User: The target is a thiamine-binding protein from Micrococcales: MIVAFSIAPGSPDESGSYAAAVAEAVRIVRSSGLPHETNAMFTNIEGEWDEVFGVLKQCTEAMTAHHPRVSLVVKADIRPGHTGMLTSKVRRIDEVLGEG

The starting antibody Fv, numbered sequentially along each chain, is: VH: QVQLQQSDAELVKPGASVKISCKASGYSATKSILHWAKQKPEQGLEWIGYIRADEGDLKYNEKFKGKATLTADKSSSTAYMQLNSLTSEDSAVYFCKRPPFFHWGQGTTLTVSS VL: DIQMTQSPASLSVSVGETVTITCRASENIDGVLAWYQQKQGKSPQLLVYAANNLKDGVPSRFSGSGSGTQYSLKINSLQSEDFGSYYCQHLDEESATFGGGTRLEIK

Here is the predicted structure of the unmutated complex.
Amino acid sequence: MIVAFSIAPGSPDESGSYAAAVAEAVRIVRSSGLPHETNAMFTNIEGEWDEVFGVLKQCTEAMTAHHPRVSLVVKADIRPGHTGMLTSKVRRIDEVLGEG
Amino acid sequence: QVQLQQSDAELVKPGASVKISCKASGYSATKSILHWAKQKPEQGLEWIGYIRADEGDLKYNEKFKGKATLTADKSSSTAYMQLNSLTSEDSAVYFCKRPPFFHWGQGTTLTVSS
Amino acid sequence: DIQMTQSPASLSVSVGETVTITCRASENIDGVLAWYQQKQGKSPQLLVYAANNLKDGVPSRFSGSGSGTQYSLKINSLQSEDFGSYYCQHLDEESATFGGGTRLEIK
Repeated sequence: MIVAFSIAPGSPDESGSYAAAVAEAVRIVRSSGLPHETNAMFTNIEGEWDEVFGVLKQCTEAMTAHHPRVSLVVKADIRPGHTGMLTSKVRRIDEVLGEG
Repeated sequence: QVQLQQSDAELVKPGASVKISCKASGYSATKSILHWAKQKPEQGLEWIGYIRADEGDLKYNEKFKGKATLTADKSSSTAYMQLNSLTSEDSAVYFCKRPPFFHWGQGTTLTVSS
Repeated sequence: DIQMTQSPASLSVSVGETVTITCRASENIDGVLAWYQQKQGKSPQLLVYAANNLKDGVPSRFSGSGSGTQYSLKINSLQSEDFGSYYCQHLDEESATFGGGTRLEIK
């Protein structure tokens, strides 16, 4: 499955930013060893159910250790029997654009 | 839940090959990334590589290319590491592990007797 | 190719003492570092992930800290069950490197 998630504390920091809290979540995702991509809005992770949601749990616990409220938004694309969807989607687009 | 069960200890002669298994007790194990590590007595751990069977996704530590071959069987949820051309330097405990849960197999002791 | 230098290689300490183990990376690893405990004859067990996050069920006398190239594991009020070997590991998509380990022995 692929999961796109966004996690933030209930309030931004003193500068109006969520960057430090988001960086902690990204560090946990990197430490998981799962295929992943982080963009301006979401972190994408690919894996099995218990792998992906285990990582989401770790991110949530790390953030709730320092914040009284945490917002978690999750979208999952679940296709039984399919893997490598992060890589294959990008490769397919490159092939259509004629990157050869 | 998910447990990693490795094959039993092996005693082999130099020049032989051995195939160590790592079986998961779960429905998704061969779709997971499995890492392998080596630990010689009173020495540190060395990373060998990882495999994700469904993708054919493989990466080896350069030190172990040609020595180790990682494979998996989707139907039995079992990953394998074959070690070729064994020498006494290959005598070690070998572990498999899953990164997201940090689960380690129990280890497989390989003894290569001269 | 990231190198991890762990120190000390061994320690003899008494129950109740406080211990600090360090790992130095050859380059910035952005806190992508784990700490493991290994009892003799057993598999490594995770203590700390992402530099400073304590795994569920690990006693609060353990803590991880550090950033950039320098990281530490601290054990407060050492207990008899804490003796064993300790390893740091940097693991991401491109590299996986263990520290040389620290053997913690009863004095």

All structures and binding outcomes here are predictions, with no measurements behind them.

Is the variant with VH D54Y and P100I plus VL L33Y and N53S better, worse or the same for binding?

Advisor: Worse, by prediction, so the starting design remains the template. VH I100 keeps proline's contacts with target L34 and E51, adding V55 and a backbone hydrogen bond to Q58. VH Y54 still meets target T83, while VL Y33 makes no lasting contact. VL S53 trades a hydrogen bond to target E24 for contact with A62. The binder shifts and VH E55 loses target G84, which may outweigh the gains.

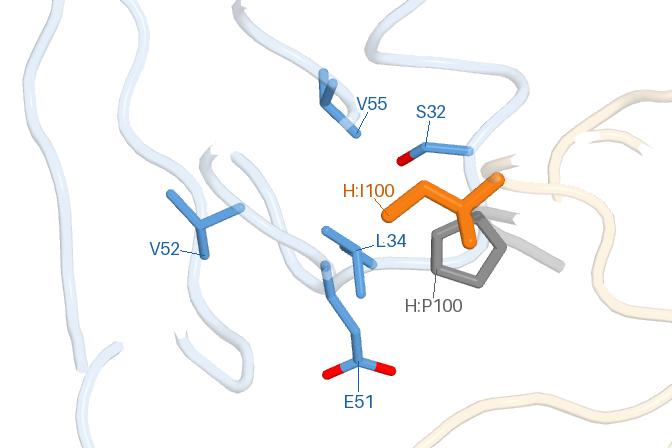
VH P100I is shown with the old side chain gray, the new one orange, and target residues including L34, E51 and V55 blue. Only one of the repeated predictions is pictured each time, with dashes for its possible hydrogen bonds; some don't hold up in repeat predictions, and the text doesn't count them.

User: How do VH S28G and VL D30E change affinity?

Advisor: They are predicted to lower it. The longer VL E30 keeps the salt bridge to target R30, and VH position 28 only grazes target E48 either way. Elsewhere, VL N53 loses its hydrogen bond to target E24, but the contacts offer no clear explanation.

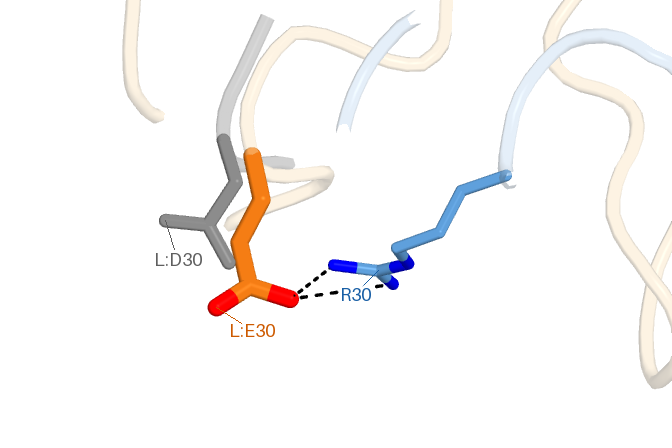
VL D30E is shown beside target R30.

User: Can I order VH P100A with VL E94L without worrying about losing binding?

Advisor: Yes, binding is expected to improve, and this variant becomes the template. In CDR-H3, VH P100 rests against target L34 and E51, whereas alanine forms a backbone-to-backbone hydrogen bond with target S32. Unlike proline, alanine has a backbone NH to offer. VL L94 also reaches target G33, where glutamate makes no stable contact. Either substitution could supply the gain.

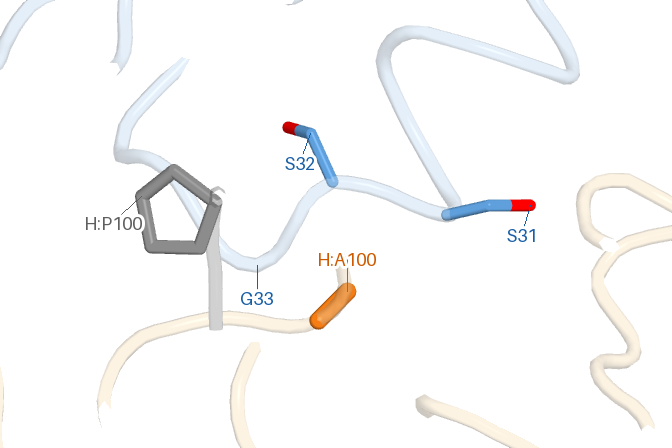
VH P100A is shown near target S31, S32 and G33, with the old binder overlaid on the new pose.

User: Predict the consequence of VH A100P with VL G31D and Y49N for target engagement.

Advisor: Weaker engagement is predicted. Restoring proline removes the backbone bond to target S32. VL N49 hydrogen-bonds to target Q58 but gives up tyrosine's packing against I28 and Q58. A new salt bridge from VL D31 to target R27 apparently cannot compensate.

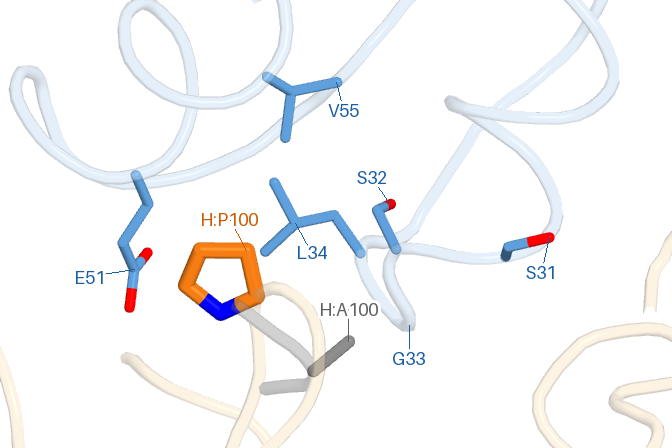
VH A100P is shown with target S32, L34, E51 and V55.

User: Does the variant with VH F101L and VL L91Y bind more tightly than the template?

Advisor: No, predicted binding is essentially unchanged, so the template stays. VH F101 touches target S31, S32, V55 and Q58, while leucine lies against D50, E51 and G54. The larger VL Y91 extends its position's reach from target S31 to S32 and G33, perhaps filling space the phenylalanine leaves.

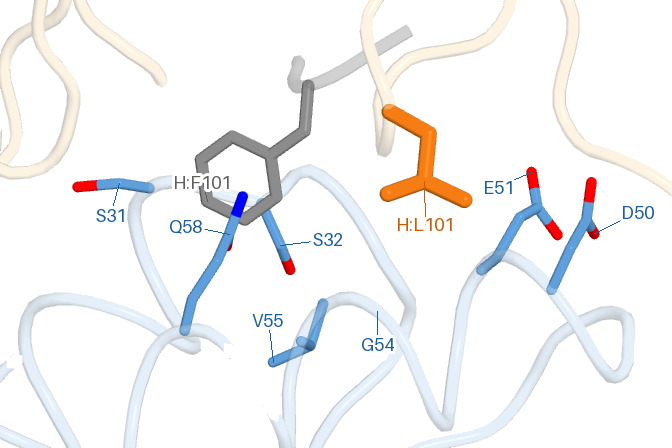
VH F101L is shown among target S31, S32, D50, E51, G54, V55 and Q58.

User: Do VH R52N and P99D with VL N52P improve or worsen binding?

Advisor: They worsen predicted binding greatly. No reliable pose emerges, so the new contacts are unknown. In the template, VH R52 pairs with target E46, VH P99 lies against target G33 and L34, and VL N52 skims target E24. Losing the salt bridge or placing a charge beside leucine could be costly.

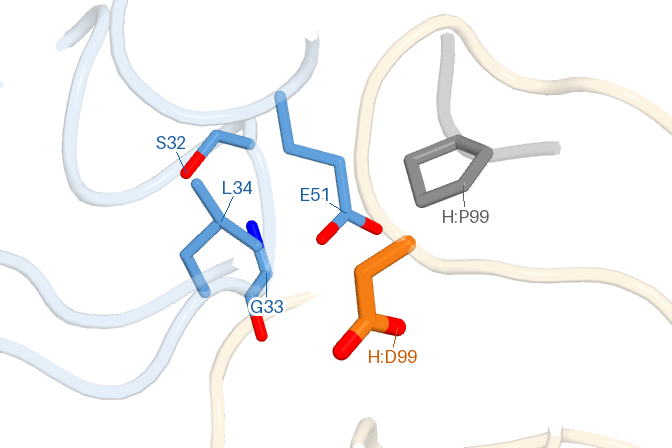
VH P99D is shown with target S32, G33, L34 and E51.

User: Is the variant with VH R52Y and E55D plus VL Y49R better, worse or the same as the template?

Advisor: Far worse in the prediction, with no dependable placement of the antibody. The substitutions put three template interactions at risk: VH R52's salt bridge to target E46, VH E55's hydrogen bonds to target T83 and G84, and VL Y49's packing against target I28 and Q58. Their effects cannot be separated here.

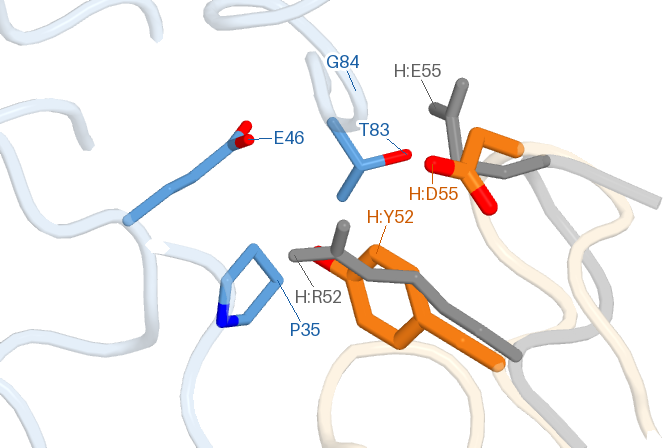
VH R52Y and E55D are overlaid on the earlier design's pose near target P35, E46, T83 and G84.

User: How do VH A29V, R52Y and F101L with VL D92E change affinity?

Advisor: They are predicted to raise it, and all four enter the template. VH Y52 exchanges the salt bridge to target E46 for packing against G84 and a hydrogen bond to its backbone, so tyrosine can be accommodated here. VH L101 again moves to target D50 and E51. Neither VH position 29 nor VL position 92 holds a steady contact before or after. The tyrosine is a plausible contributor, but its effect is not isolated.

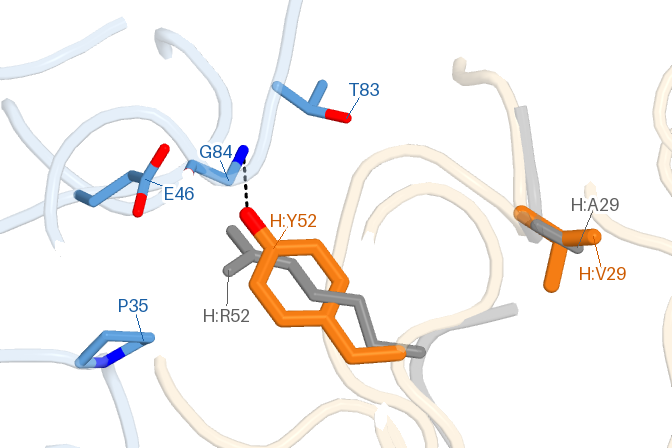
VH R52Y and A29V are shown with target P35, E46, T83 and G84.

User: Can I order VH K31R and E55A with VL N53I without losing binding?

Advisor: Yes, binding is expected to hold steady, though the template stays as it is. VH R31 keeps lysine's contacts and adds a salt bridge to target E48, while the short VH A55 largely withdraws from target T83 and G84. VL I53 swaps the hydrogen bond to target E24 for nonpolar contact with I28. Gains and losses may cancel.

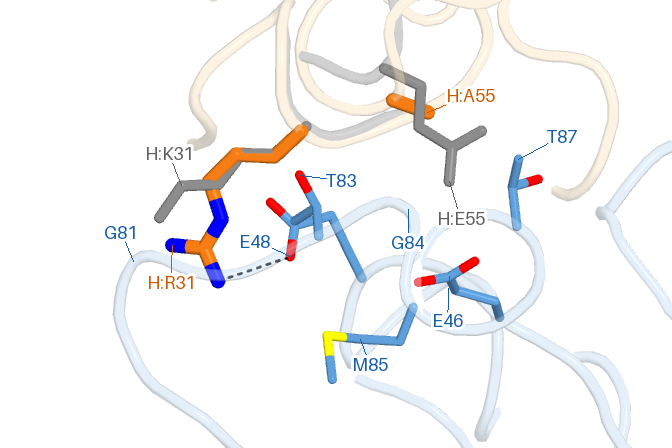
VH E55A and K31R are shown near target E46, E48, T83 and G84.

User: Predict how VH S32Y and Y52A with VL L33I and Y49N affect engagement.

Advisor: Much weaker engagement is predicted. Where serine has only faint contact, the bulky VH Y32 presses against target E46, G47 and E48 and forms hydrogen bonds. VH A52 loses target G84, VL N49 loses target I28, and VL I33 still just brushes target S31. The pose moves, and VH R98 loses its salt bridge to target D50. Both the added bulk and the removed rings may contribute.

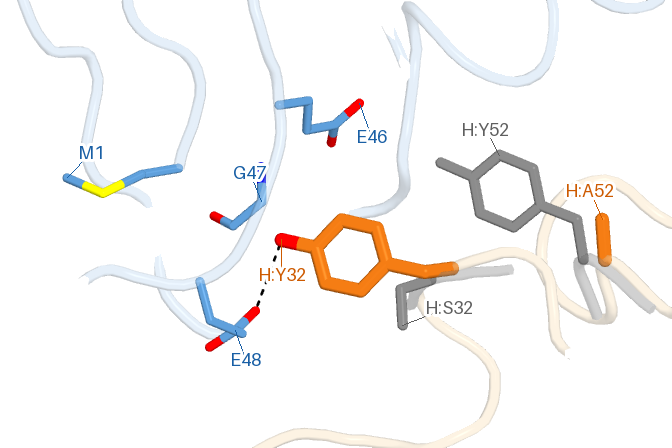
VH S32Y and Y52A are shown with target E46, G47 and E48, with the old binder overlaid on the new pose.

User: Does the variant with VH D54S, E55A and P99S bind more tightly than the template?

Advisor: Yes, it is predicted to bind more tightly, and it becomes the template. VH S99 gives up proline's contact with target L34 but hydrogen-bonds to the backbone of G33. VH S54 keeps the hydrogen bond to target T83 and now nestles against it, while VH A55 has little contact left. Removing two negative charges near acidic target E46 may help, as may the new hydrogen bond.

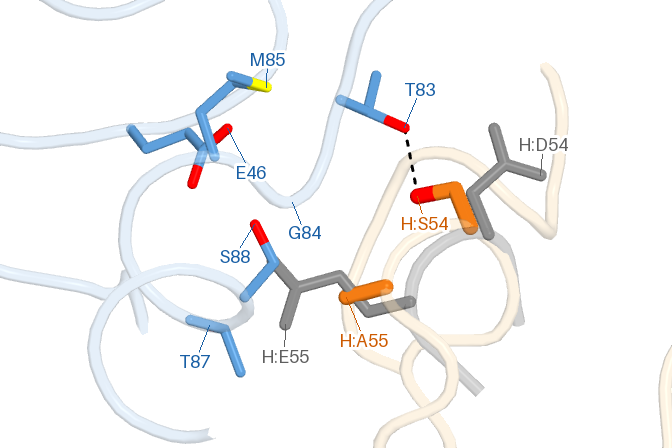
VH E55A and D54S are shown near target E46, T83 and G84.

User: Do VH R98Y with VL A50E and N53H improve or worsen binding?

Advisor: They sharply worsen predicted binding, leaving no trustworthy pose. Tyrosine cannot reproduce VH R98's salt bridges to target D50 and E51. VL A50E puts a longer, charged side chain where alanine fits against target R27 and I28, and VL N53H alters the partner of target E24. Losing the arginine is a likely cause, though not a proven one.

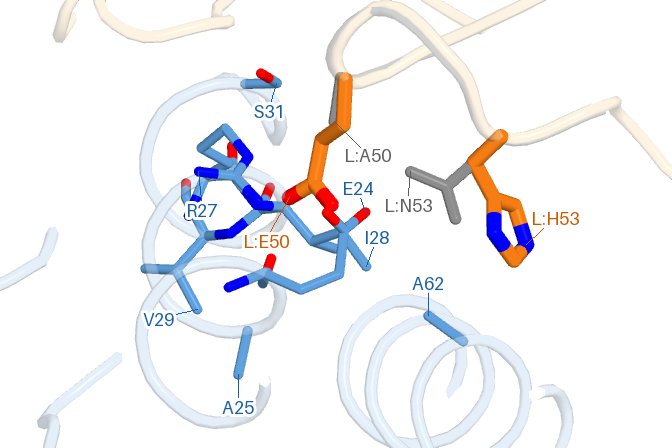
VL A50E and N53H are overlaid on the earlier design's pose near target E24, R27 and I28.

User: Is the VL Y49A and A50I variant better, worse or the same?

Advisor: Far worse, as modelled. VL A49 cannot reach target I28 and Q58 as tyrosine does. VL I50 keeps target R27 and I28 and adds E24, and VL E92 gains a salt bridge to target R30. These additions apparently cannot replace the ring, although crowding by isoleucine may also matter.

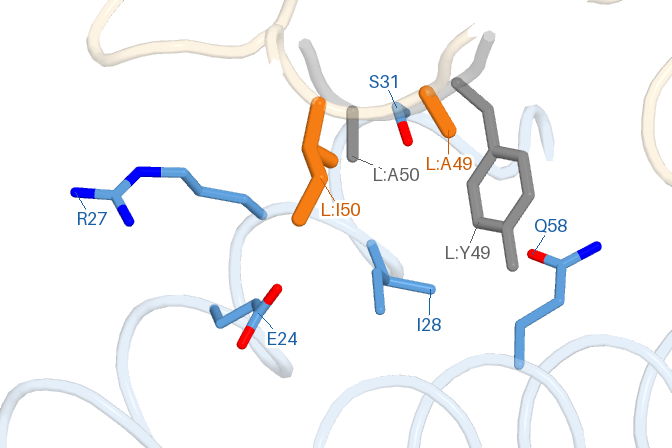
VL A50I and Y49A are shown with target E24, R27, I28 and Q58.

User: How do VH S32V and L101D with VL G31D and L94I change affinity?

Advisor: They lower predicted affinity greatly. VH V32 touches target E51 but lacks serine's hydroxyl for the hydrogen bond. VH D101 loses leucine's contacts with target D50 and E51, plausibly through charge repulsion, and VL I94 loses target G33. VL D31 again forms a salt bridge to target R27 without rescuing the variant.

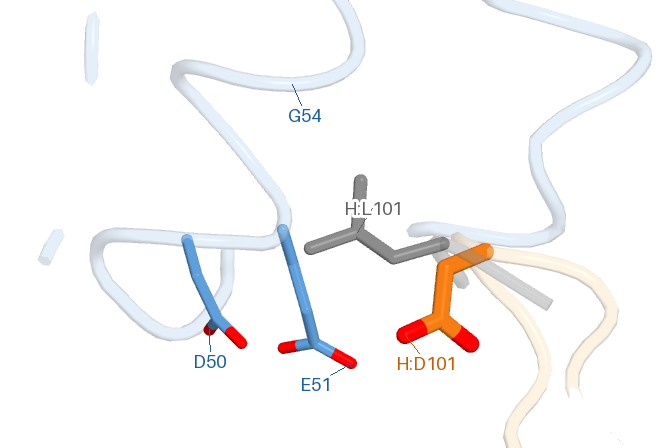
VH L101D is shown with target D50, E51 and G54.

User: Can I order VH S32D, P99S's successor S99F, and F102T without worrying about binding?

Advisor: No, binding is expected to drop steeply. VH D32 replaces a hydrogen bond to target E51 with a nearby like charge. VH F99 loses the bond to the target G33 backbone, and its ring finds little contact. VH T102 loses a marginal touch on target Q58. Repulsion and the lost hydrogen bonds are the likeliest reasons.

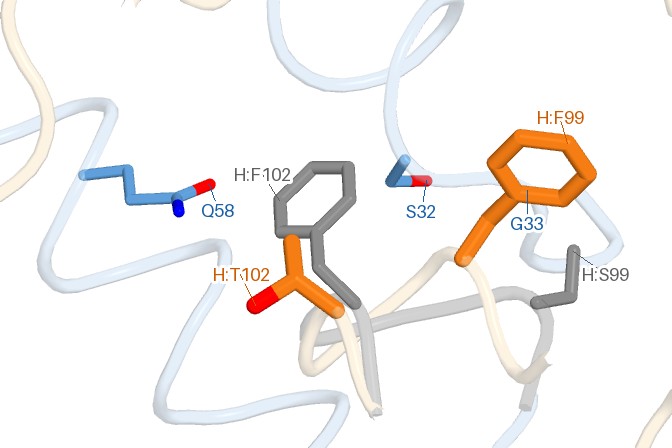
VH S99F and F102T are shown with target S32, G33 and Q58.

User: Predict the consequence of VH S32D with VL N53D for engagement.

Advisor: Much weaker engagement is predicted. Each substitution turns a neutral hydrogen-bond partner into an acid facing another acid: VH D32 beside target E51, and VL D53 beside target E24. VH L101 also slips off target D50 and E51. Repulsion probably explains the loss, though each site's share is unknown.

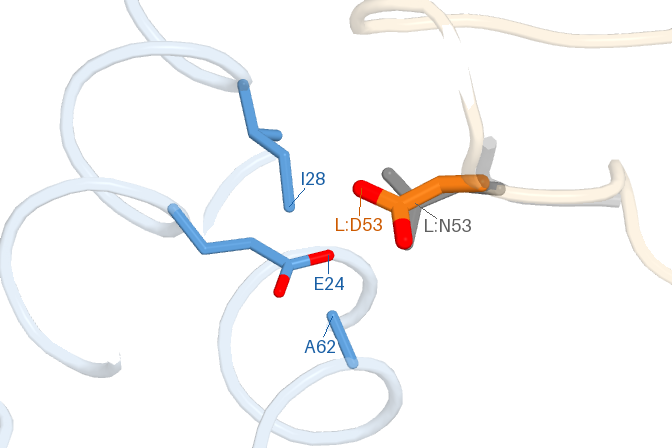
VL N53D is shown with target E24, I28 and A62.

User: Which design comes out best overall?

Advisor: The template carrying VH A29V, R52Y, D54S, E55A, P99S, P100A and F101L with VL D92E and E94L, which is predicted to bind far better than the start. Its sequence is: VH: QVQLQQSDAELVKPGASVKISCKASGYSVTKSILHWAKQKPEQGLEWIGYIYASAGDLKYNEKFKGKATLTADKSSSTAYMQLNSLTSEDSAVYFCKRSALFHWGQGTTLTVSS VL: DIQMTQSPASLSVSVGETVTITCRASENIDGVLAWYQQKQGKSPQLLVYAANNLKDGVPSRFSGSGSGTQYSLKINSLQSEDFGSYYCQHLEELSATFGGGTRLEIK

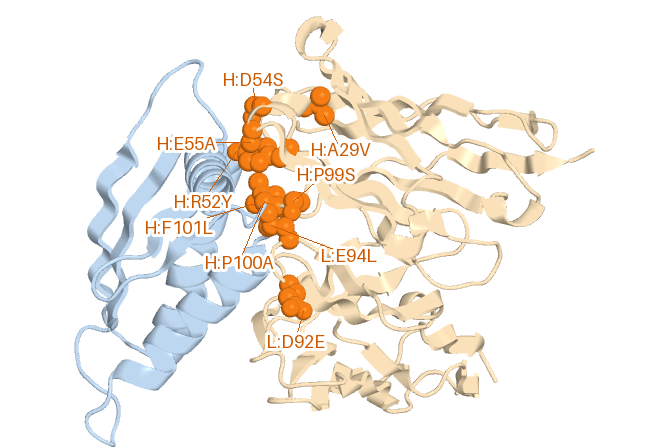
The whole final complex is shown with the target pale blue, the binder pale orange, and side chains that differ from the start as orange spheres.

User: What does this target want from a binder?

Advisor: The predictions favor meeting target D50 and E51 with a positive charge at VH R98, a small hydroxyl at VH S32 and an uncharged packing residue at VH L101. Along target G33, L34 and P35, they favor small VH S99 and A100, flanked by nonpolar VH I33 and VL L94. Near target T83, they favor VH K31 and neutral VH S54 and A55.

Target I28 appears to suit aromatic VL Y49 beside small VL A50, while VL D30 supplies an acid for target R30. VL N53 hydrogen-bonds to target E24, though isoleucine is tolerated in one combination.

Because the substitutions come in groups, these preferences are inferences. The predictions argue against acids at VH positions 32, 99 and 101 or VL position 53, against bulk at VH positions 32 and 99, and against giving up VH R98 or VL Y49.